Designing a minibinder against an Acuticoccus response regulator

The target is a two-component system response regulator from Acuticoccus, or possibly one domain of it: MRVLVVEDEPHIAEAVTFLLEREGHQVTVVASGADAGAAVGGCDLLVLDIMLPGRSGFDIARDVLALAQRPKICVLTAKGQKEDRERMLKMGVDAFVSKPFSNSELMETVRGLAAP

The starting design is a 71-residue minibinder: HKLTAEEFVERNREILRQAREAIRAGRIDEGVRLFARFLSRGREQIGDLDAWAQLVIDYSAEARELVRAAQ

The two are predicted to dock like this:
Amino acid sequence: MRVLVVEDEPHIAEAVTFLLEREGHQVTVVASGADAGAAVGGCDLLVLDIMLPGRSGFDIARDVLALAQRPKICVLTAKGQKEDRERMLKMGVDAFVSKPFSNSELMETVRGLAAP
Amino acid sequence: HKLTAEEFVERNREILRQAREAIRAGRIDEGVRLFARFLSRGREQIGDLDAWAQLVIDYSAEARELVRAAQ
Repeated sequence: MRVLVVEDEPHIAEAVTFLLEREGHQVTVVASGADAGAAVGGCDLLVLDIMLPGRSGFDIARDVLALAQRPKICVLTAKGQKEDRERMLKMGVDAFVSKPFSNSELMETVRGLAAP
Repeated sequence: HKLTAEEFVERNREILRQAREAIRAGRIDEGVRLFARFLSRGREQIGDLDAWAQLVIDYSAEARELVRAAQ
């Protein structure tokens, strides 16, 4: 898959990129919500950290879900954010992973979203 | 001659202690910088890249929680 990772922390972005590329995915990273809109048109999966500076992760997810040909969306969130999880699921987000997550938890989620 | 993640953490306990202390004392930028230095060292010194990726995920989450708690 072509995966867009929206994550402002560079070490997390590098770690997630490593895991995804090892599974054969093509990964693009943007560090801000402002850059995500331009990049999303070319991806099959959006991995979105909602704890971004600037534009709200909720607003990014909403805009992507409204696209006619949208990627699947996996949200990364902080532990204990059950209201955010419920809001995102109601919006139609495809998957949800709480930080800290195991390597296998993330990759299992991504594999489930890659299935037709 | 690369380290396991366990050996790496053991050899770098002091930078982690300093990072945690700085954040808990309200010196957020100092502590975040120390966590970042720890993670960068791990990228270079840990041989098992799965273990390195997991270490990054775990310690970045700890750093974020410490910052949240200090504010």

The site centres on a target helix carrying His11, Ile12, Glu14, Ala15, Phe18, Leu19 and Arg22. Beside it lie the stretch from Pro100 to Asn103 and a charged patch, where Glu7, Asp8 and Asp49 sit near Lys99. The binder lays its helix 3 across these features, while its helix 2 meets target His11 and Glu14. All structures and binding effects here are computed estimates, untested by experiment.

Each mutant is made from, and compared with, the best design so far, called the reference.

Mutant 1. After Q54M, in binder helix 3, the interface is plausibly far less stable. Gln54 hydrogen-bonds to the backbone of target Phe101 and Asn103 and rests against Ser102 and Asn103. Methionine has similar reach but no amide, and the mutant cannot be placed reliably on the target. The likely cause is that backbone polar groups lose their partner. The starting design remains the reference.

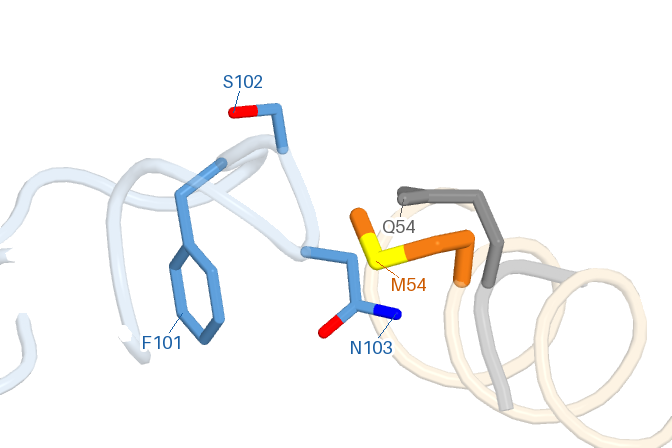
Q54M beside target Phe101, Ser102 and Asn103, with the old side chain in gray, the new one in orange and target residues in blue. Dashes in these pictures mark polar contacts in a single prediction; a bond that most other predictions lack is treated as absent in the text.

Mutant 2. S40D in helix 2 is paired with D58V in helix 3, and in silico the affinity improves over the reference. Asp40 hydrogen-bonds to target His11, as serine does, and position 58 only grazes target Pro100 either way. Elsewhere, binder Arg43 gains packing against target Glu14, and binder Ala61 against target Lys99. A carboxylate may suit the histidine better, or valine may suit the proline's surroundings, but neither mutation is tested alone. Both are carried forward.

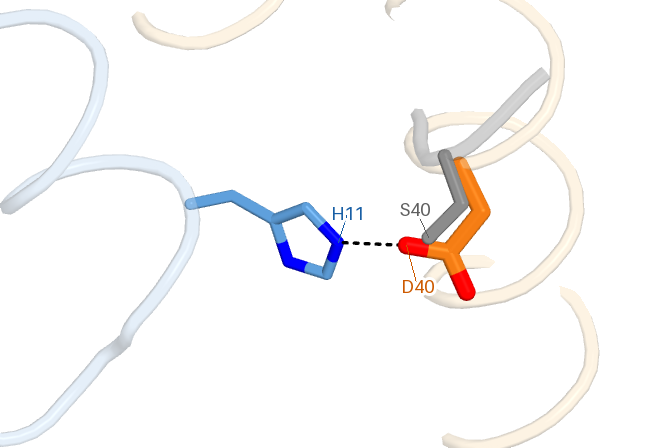
S40D beside target His11.

Mutant 3. With I57V in helix 3, the binder is predicted to hold the target much more loosely. Valine still meets target Pro100 and Phe101, although binder Arg43 loses its packing against target Glu14. The contacts say little about why the effect is so large. Valine is one carbon smaller and may fill this nonpolar space less snugly. Ile57 stays.

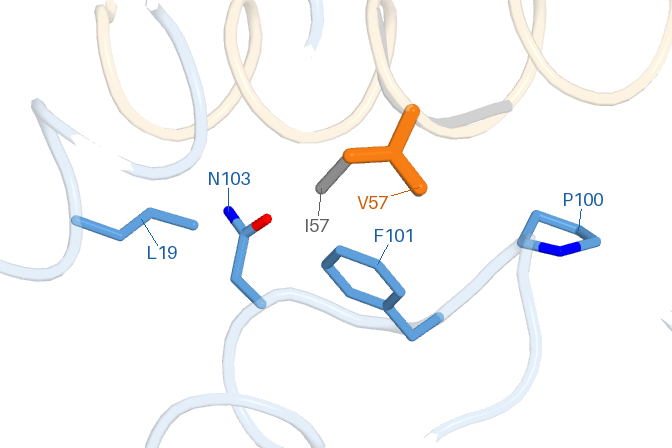
I57V among target Leu19, Pro100, Phe101 and Asn103.

Mutant 4. Once W52M is introduced in helix 3, the design is expected to be a far weaker binder. Trp52 spreads its indole over Glu14, Ala15 and Phe18 of the target helix, whereas the methionine mutant finds no convincing bound arrangement. A thin, flexible chain probably cannot replace that broad, rigid surface. The reference keeps Trp52.

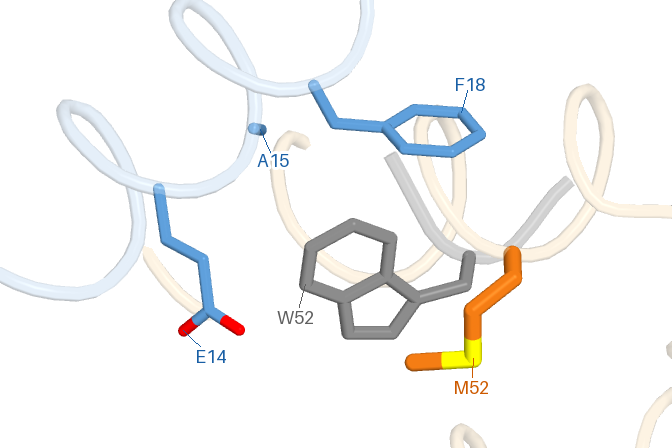
W52M against target Glu14, Ala15 and Phe18.

Mutant 5. After D50L and R64N, both in helix 3, the modelled interface is much less stable. Binder Asp50 forms a salt bridge with target Arg22 and a backbone hydrogen bond to target Asn103. Binder Arg64 pairs with target Glu7, Asp8 and Asp49, while lying near the like-charged Lys99. Neither replacement can form a salt bridge, and no dependable binding geometry emerges. The loss cannot be divided between the two mutations, and both are dropped.

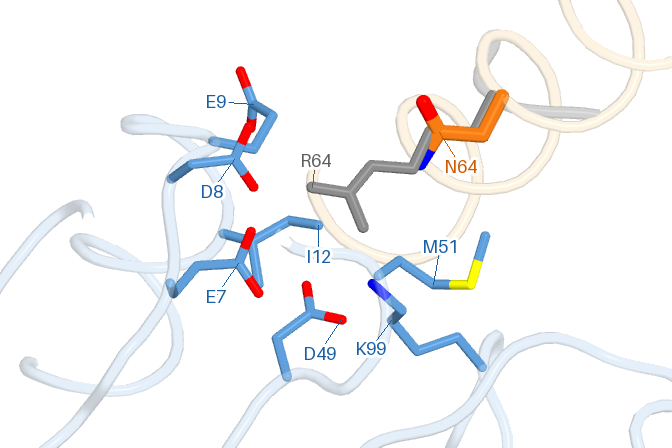
R64N, with the mutant laid onto the earlier design's pose, near target Glu7, Asp8, Asp49 and Lys99.

Mutant 6. A36H, in helix 2, raises the computed affinity above that of the reference. Ala36 scarcely reaches target His11. Histidine lies against that residue and also hydrogen-bonds to Glu9 in the adjoining target loop. Its ring offers both a flat face and polar nitrogens, which plausibly suits this polar edge of the site. The new reference carries His36 along with Asp40 and Val58.

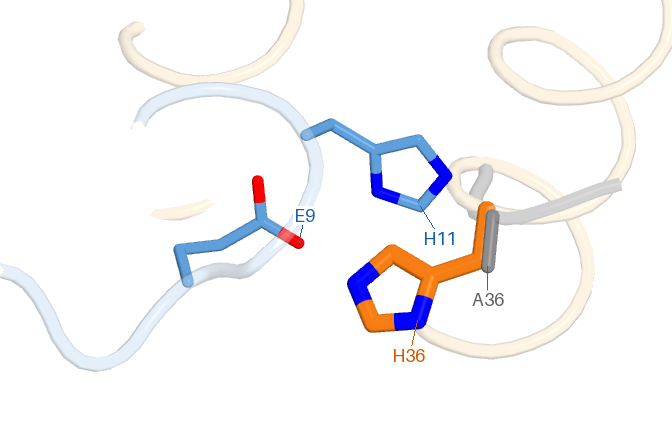
A36H beside target Glu9 and His11.

Mutant 7. With V56F in helix 3, binding is predicted to be far looser. Val56 sits against His11 and Ala15 of the target helix, and with phenylalanine the binder has no well-defined position. Closely packed helices leave little spare room, so the ring probably holds them apart. More hydrophobic surface helps only where it fits. Val56 is retained.

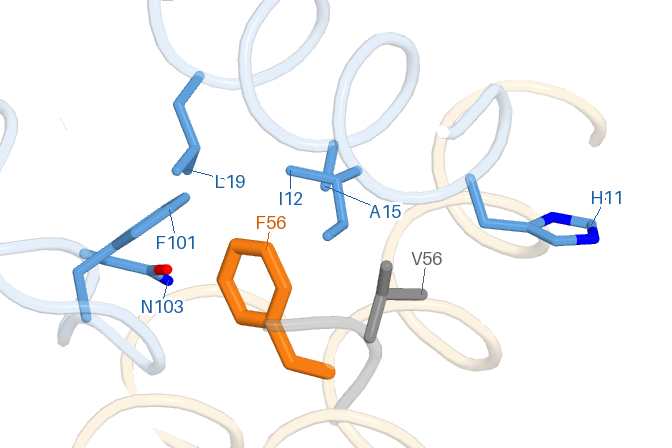
V56F among target His11, Ile12, Ala15, Leu19 and Phe101.

Mutant 8. Once I57V and R64M are introduced in helix 3, the design is expected to be a weaker binder. Val57 again touches target Pro100 and Phe101. Met64 gives up the arginine's salt bridges and only brushes target Met51 and Lys99, and binder Ala61 loses its contact with that lysine. The decline is milder than for I57V alone, hinting that Arg64 is dispensable, although the reference has changed in between. Neither mutation is kept.

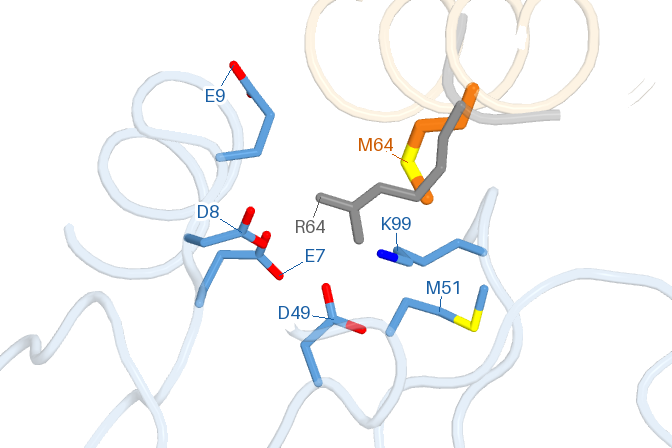
R64M near target Glu7, Asp8, Asp49, Met51 and Lys99.

Mutant 9. After H36Y and R43M, both in helix 2, the interface is plausibly far less stable. In the reference, His36 engages target Glu9 and His11, and Arg43 forms a salt bridge with target Glu14. The mutant yields no trustworthy complex to inspect. Methionine cannot supply the charge, and tyrosine may be too long to reproduce the histidine's hydrogen bond, so either could be responsible. The reference stands.

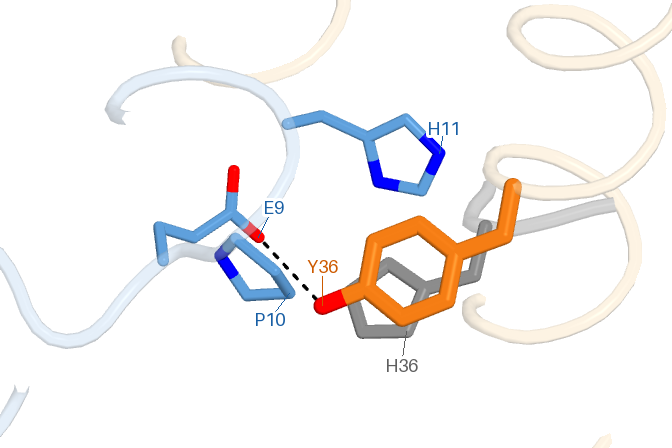
H36Y beside target Glu9, Pro10 and His11.

Mutant 10. W52Y and Q54D are combined in helix 3, and in silico the affinity falls steeply. The bound arrangement is uncertain, so we reason from the old contacts. Tyrosine offers less surface than tryptophan to target Glu14, Ala15 and Phe18. Aspartate is shorter than glutamine and has no side-chain donor for the target backbone at Phe101 and Asn103. Both positions are sensitive when mutated singly, so both may contribute here. The pair is discarded.

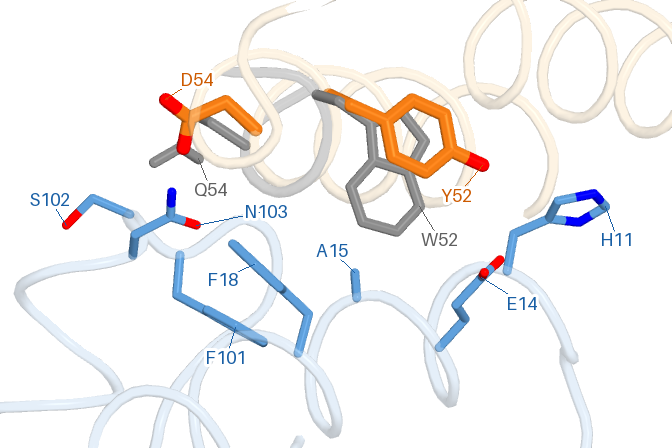
Q54D and W52Y with target Glu14, Ala15, Phe18, Phe101, Ser102 and Asn103.

Mutant 11. With Q54K, the binder is predicted to grip the target much more loosely. Lys54 makes only glancing contact with target Asn103, and the glutamine's hydrogen bonds to the target backbone are gone. An amide can both donate and accept hydrogen bonds, which may be what methionine, aspartate and lysine all fail to reproduce. Gln54 stays.

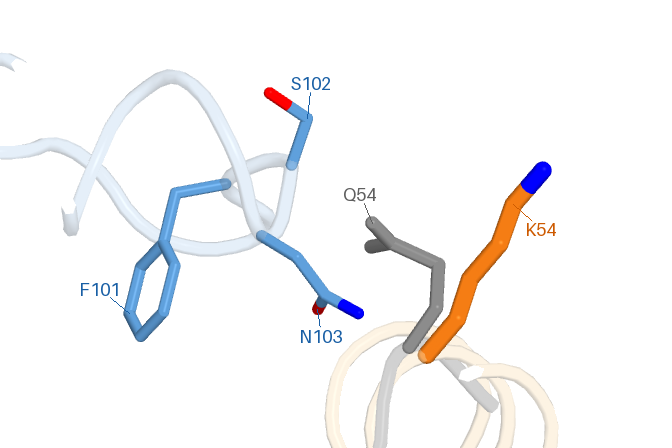
Q54K beside target Phe101, Ser102 and Asn103.

Mutant 12. Once H36A in helix 2 and V58L in helix 3 are introduced, the design is modelled as a weaker binder. Leu58 now rests on target Pro100, which valine hardly reaches. Ala36, however, loses the hydrogen bond to target Glu9 and most of the contact with His11. Since mutant 6 isolates the benefit of His36, its removal is the likelier cause, and the effect of leucine alone is unknown. His36 and Val58 remain.

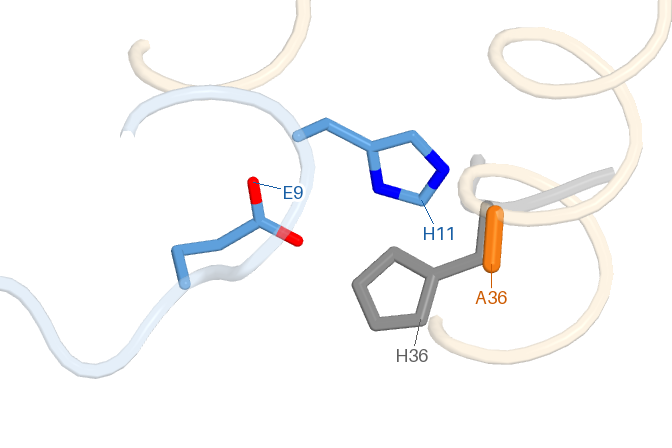
H36A beside target Glu9 and His11.

Mutant 13. After R64E, a charge reversal in helix 3, the modelled interface is more stable. Arg64 forms salt bridges with target Glu7, Asp8 and Asp49 but sits near the positive Lys99. Glu64 does the opposite, pairing with target Lys99 while lying near the negative Glu7 and Asp49. The contacts alone would not predict a gain. Perhaps the lysine is the more accessible partner from this position. Glu64 enters the reference.

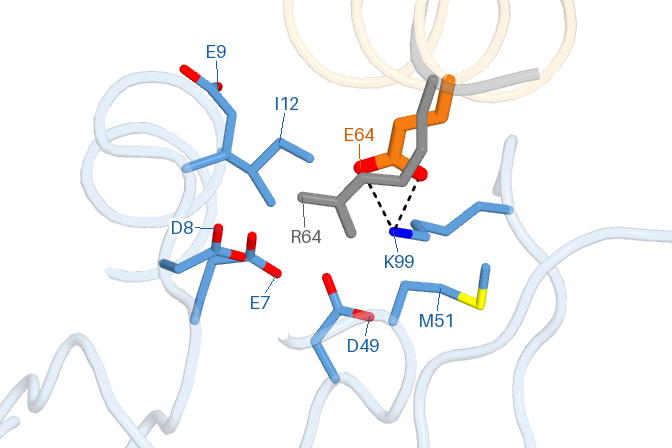
R64E among target Glu7, Asp8, Asp49 and Lys99.

Mutant 14. R43S in helix 2 comes with E64K in helix 3, and the computed affinity drops far below the reference. Ser43 loses the salt bridge to target Glu14 and nearly all contact with it. Lys64 pairs with target Glu7, Asp8 and Asp49 and touches Glu9, but again puts positive charge beside Lys99. Binder Asp50 also loses a hydrogen bond to target Asn103. The result fits mutants 9 and 13, though it isolates neither mutation. Both are rejected.

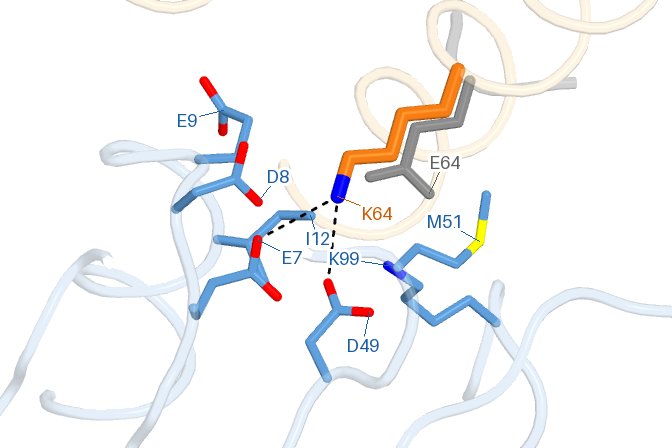
E64K among target Glu7, Asp8, Glu9, Asp49 and Lys99.

Mutant 15. With L39A in helix 2 and L49K in helix 3, the binder is expected to bind more loosely. Position 39 still contacts target His11, and binder position 49 still contacts target Phe18. Around them, binder Trp52 loses its packing against Phe18, while binder Ile57 gains contact with target Ala15. The leucines may support the fit along the target helix, but their separate roles are unresolved. Both leucines stay.

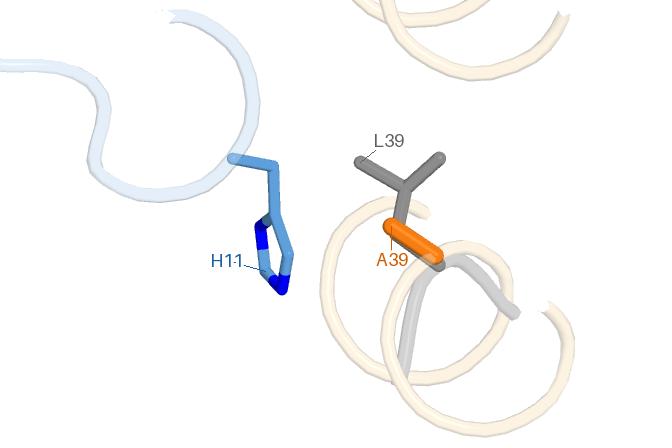
L39A beside target His11.

Mutant 16. Once I57T is introduced in helix 3, the design is predicted to be a weaker binder. Threonine keeps the contact with target Phe101 but loses Pro100, and binder Asp50 loses a hydrogen bond to target Asn103. As with valine, a smaller side chain seems to underfill the space. The contacts do not explain why the polar threonine costs less than valine does in mutant 3. Ile57 is kept.

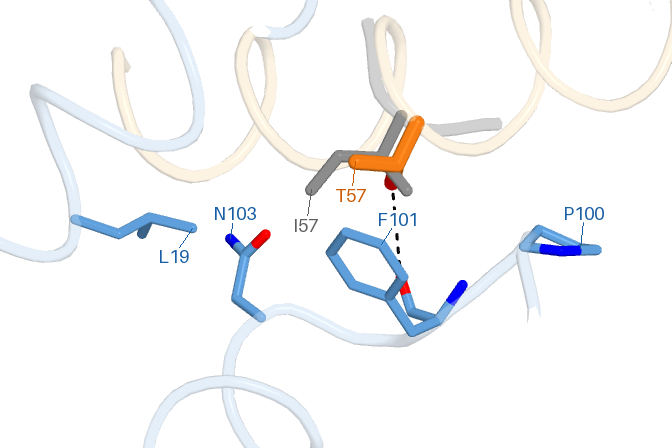
I57T among target Leu19, Pro100, Phe101 and Asn103.

The best design overall is mutant 13, which carries A36H, S40D, D58V and R64E. It is predicted to bind far better than the starting design, and its interface is modelled with confidence.

Its sequence is: HKLTAEEFVERNREILRQAREAIRAGRIDEGVRLFHRFLDRGREQIGDLDAWAQLVIVYSAEAEELVRAAQ

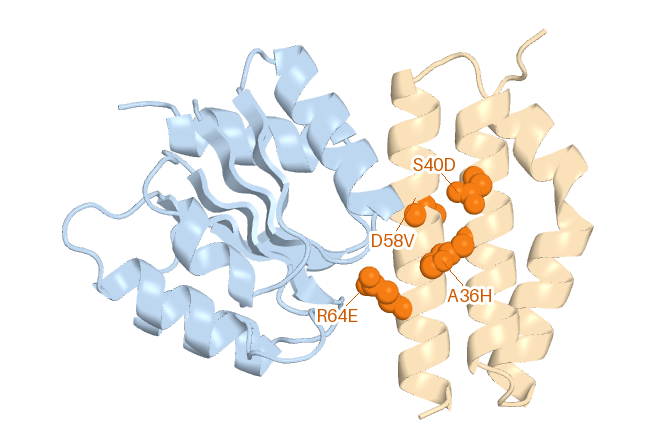
The final complex, with the target in pale blue, the binder in pale orange and the side chains that differ from the start as orange spheres.

What does this target want from a binder? The predictions favor a closely fitted helix 3. It presents a broad aromatic ring, Trp52, to target Glu14, Ala15 and Phe18, and an amide, Gln54, to the target backbone at Phe101 and Asn103. A compact Val56 sits against the target helix, and the full bulk of Ile57 meets target Pro100 and Phe101.

Around this core, the predictions favor binder His36 beside target Glu9 and His11, and glutamate at binder position 64, paired with target Lys99. Evidence from paired mutations, which is less direct, supports keeping binder Arg43 opposite target Glu14, binder Asp50 opposite target Arg22, the binder's Leu39 and Leu49, and its combination of Asp40 and Val58. The changes predicted to be worth avoiding are shrinking binder positions 52 or 57, crowding 56 with a large ring, replacing the amide at 54, and placing a positive charge at 64 merely because the neighbouring target patch looks acidic.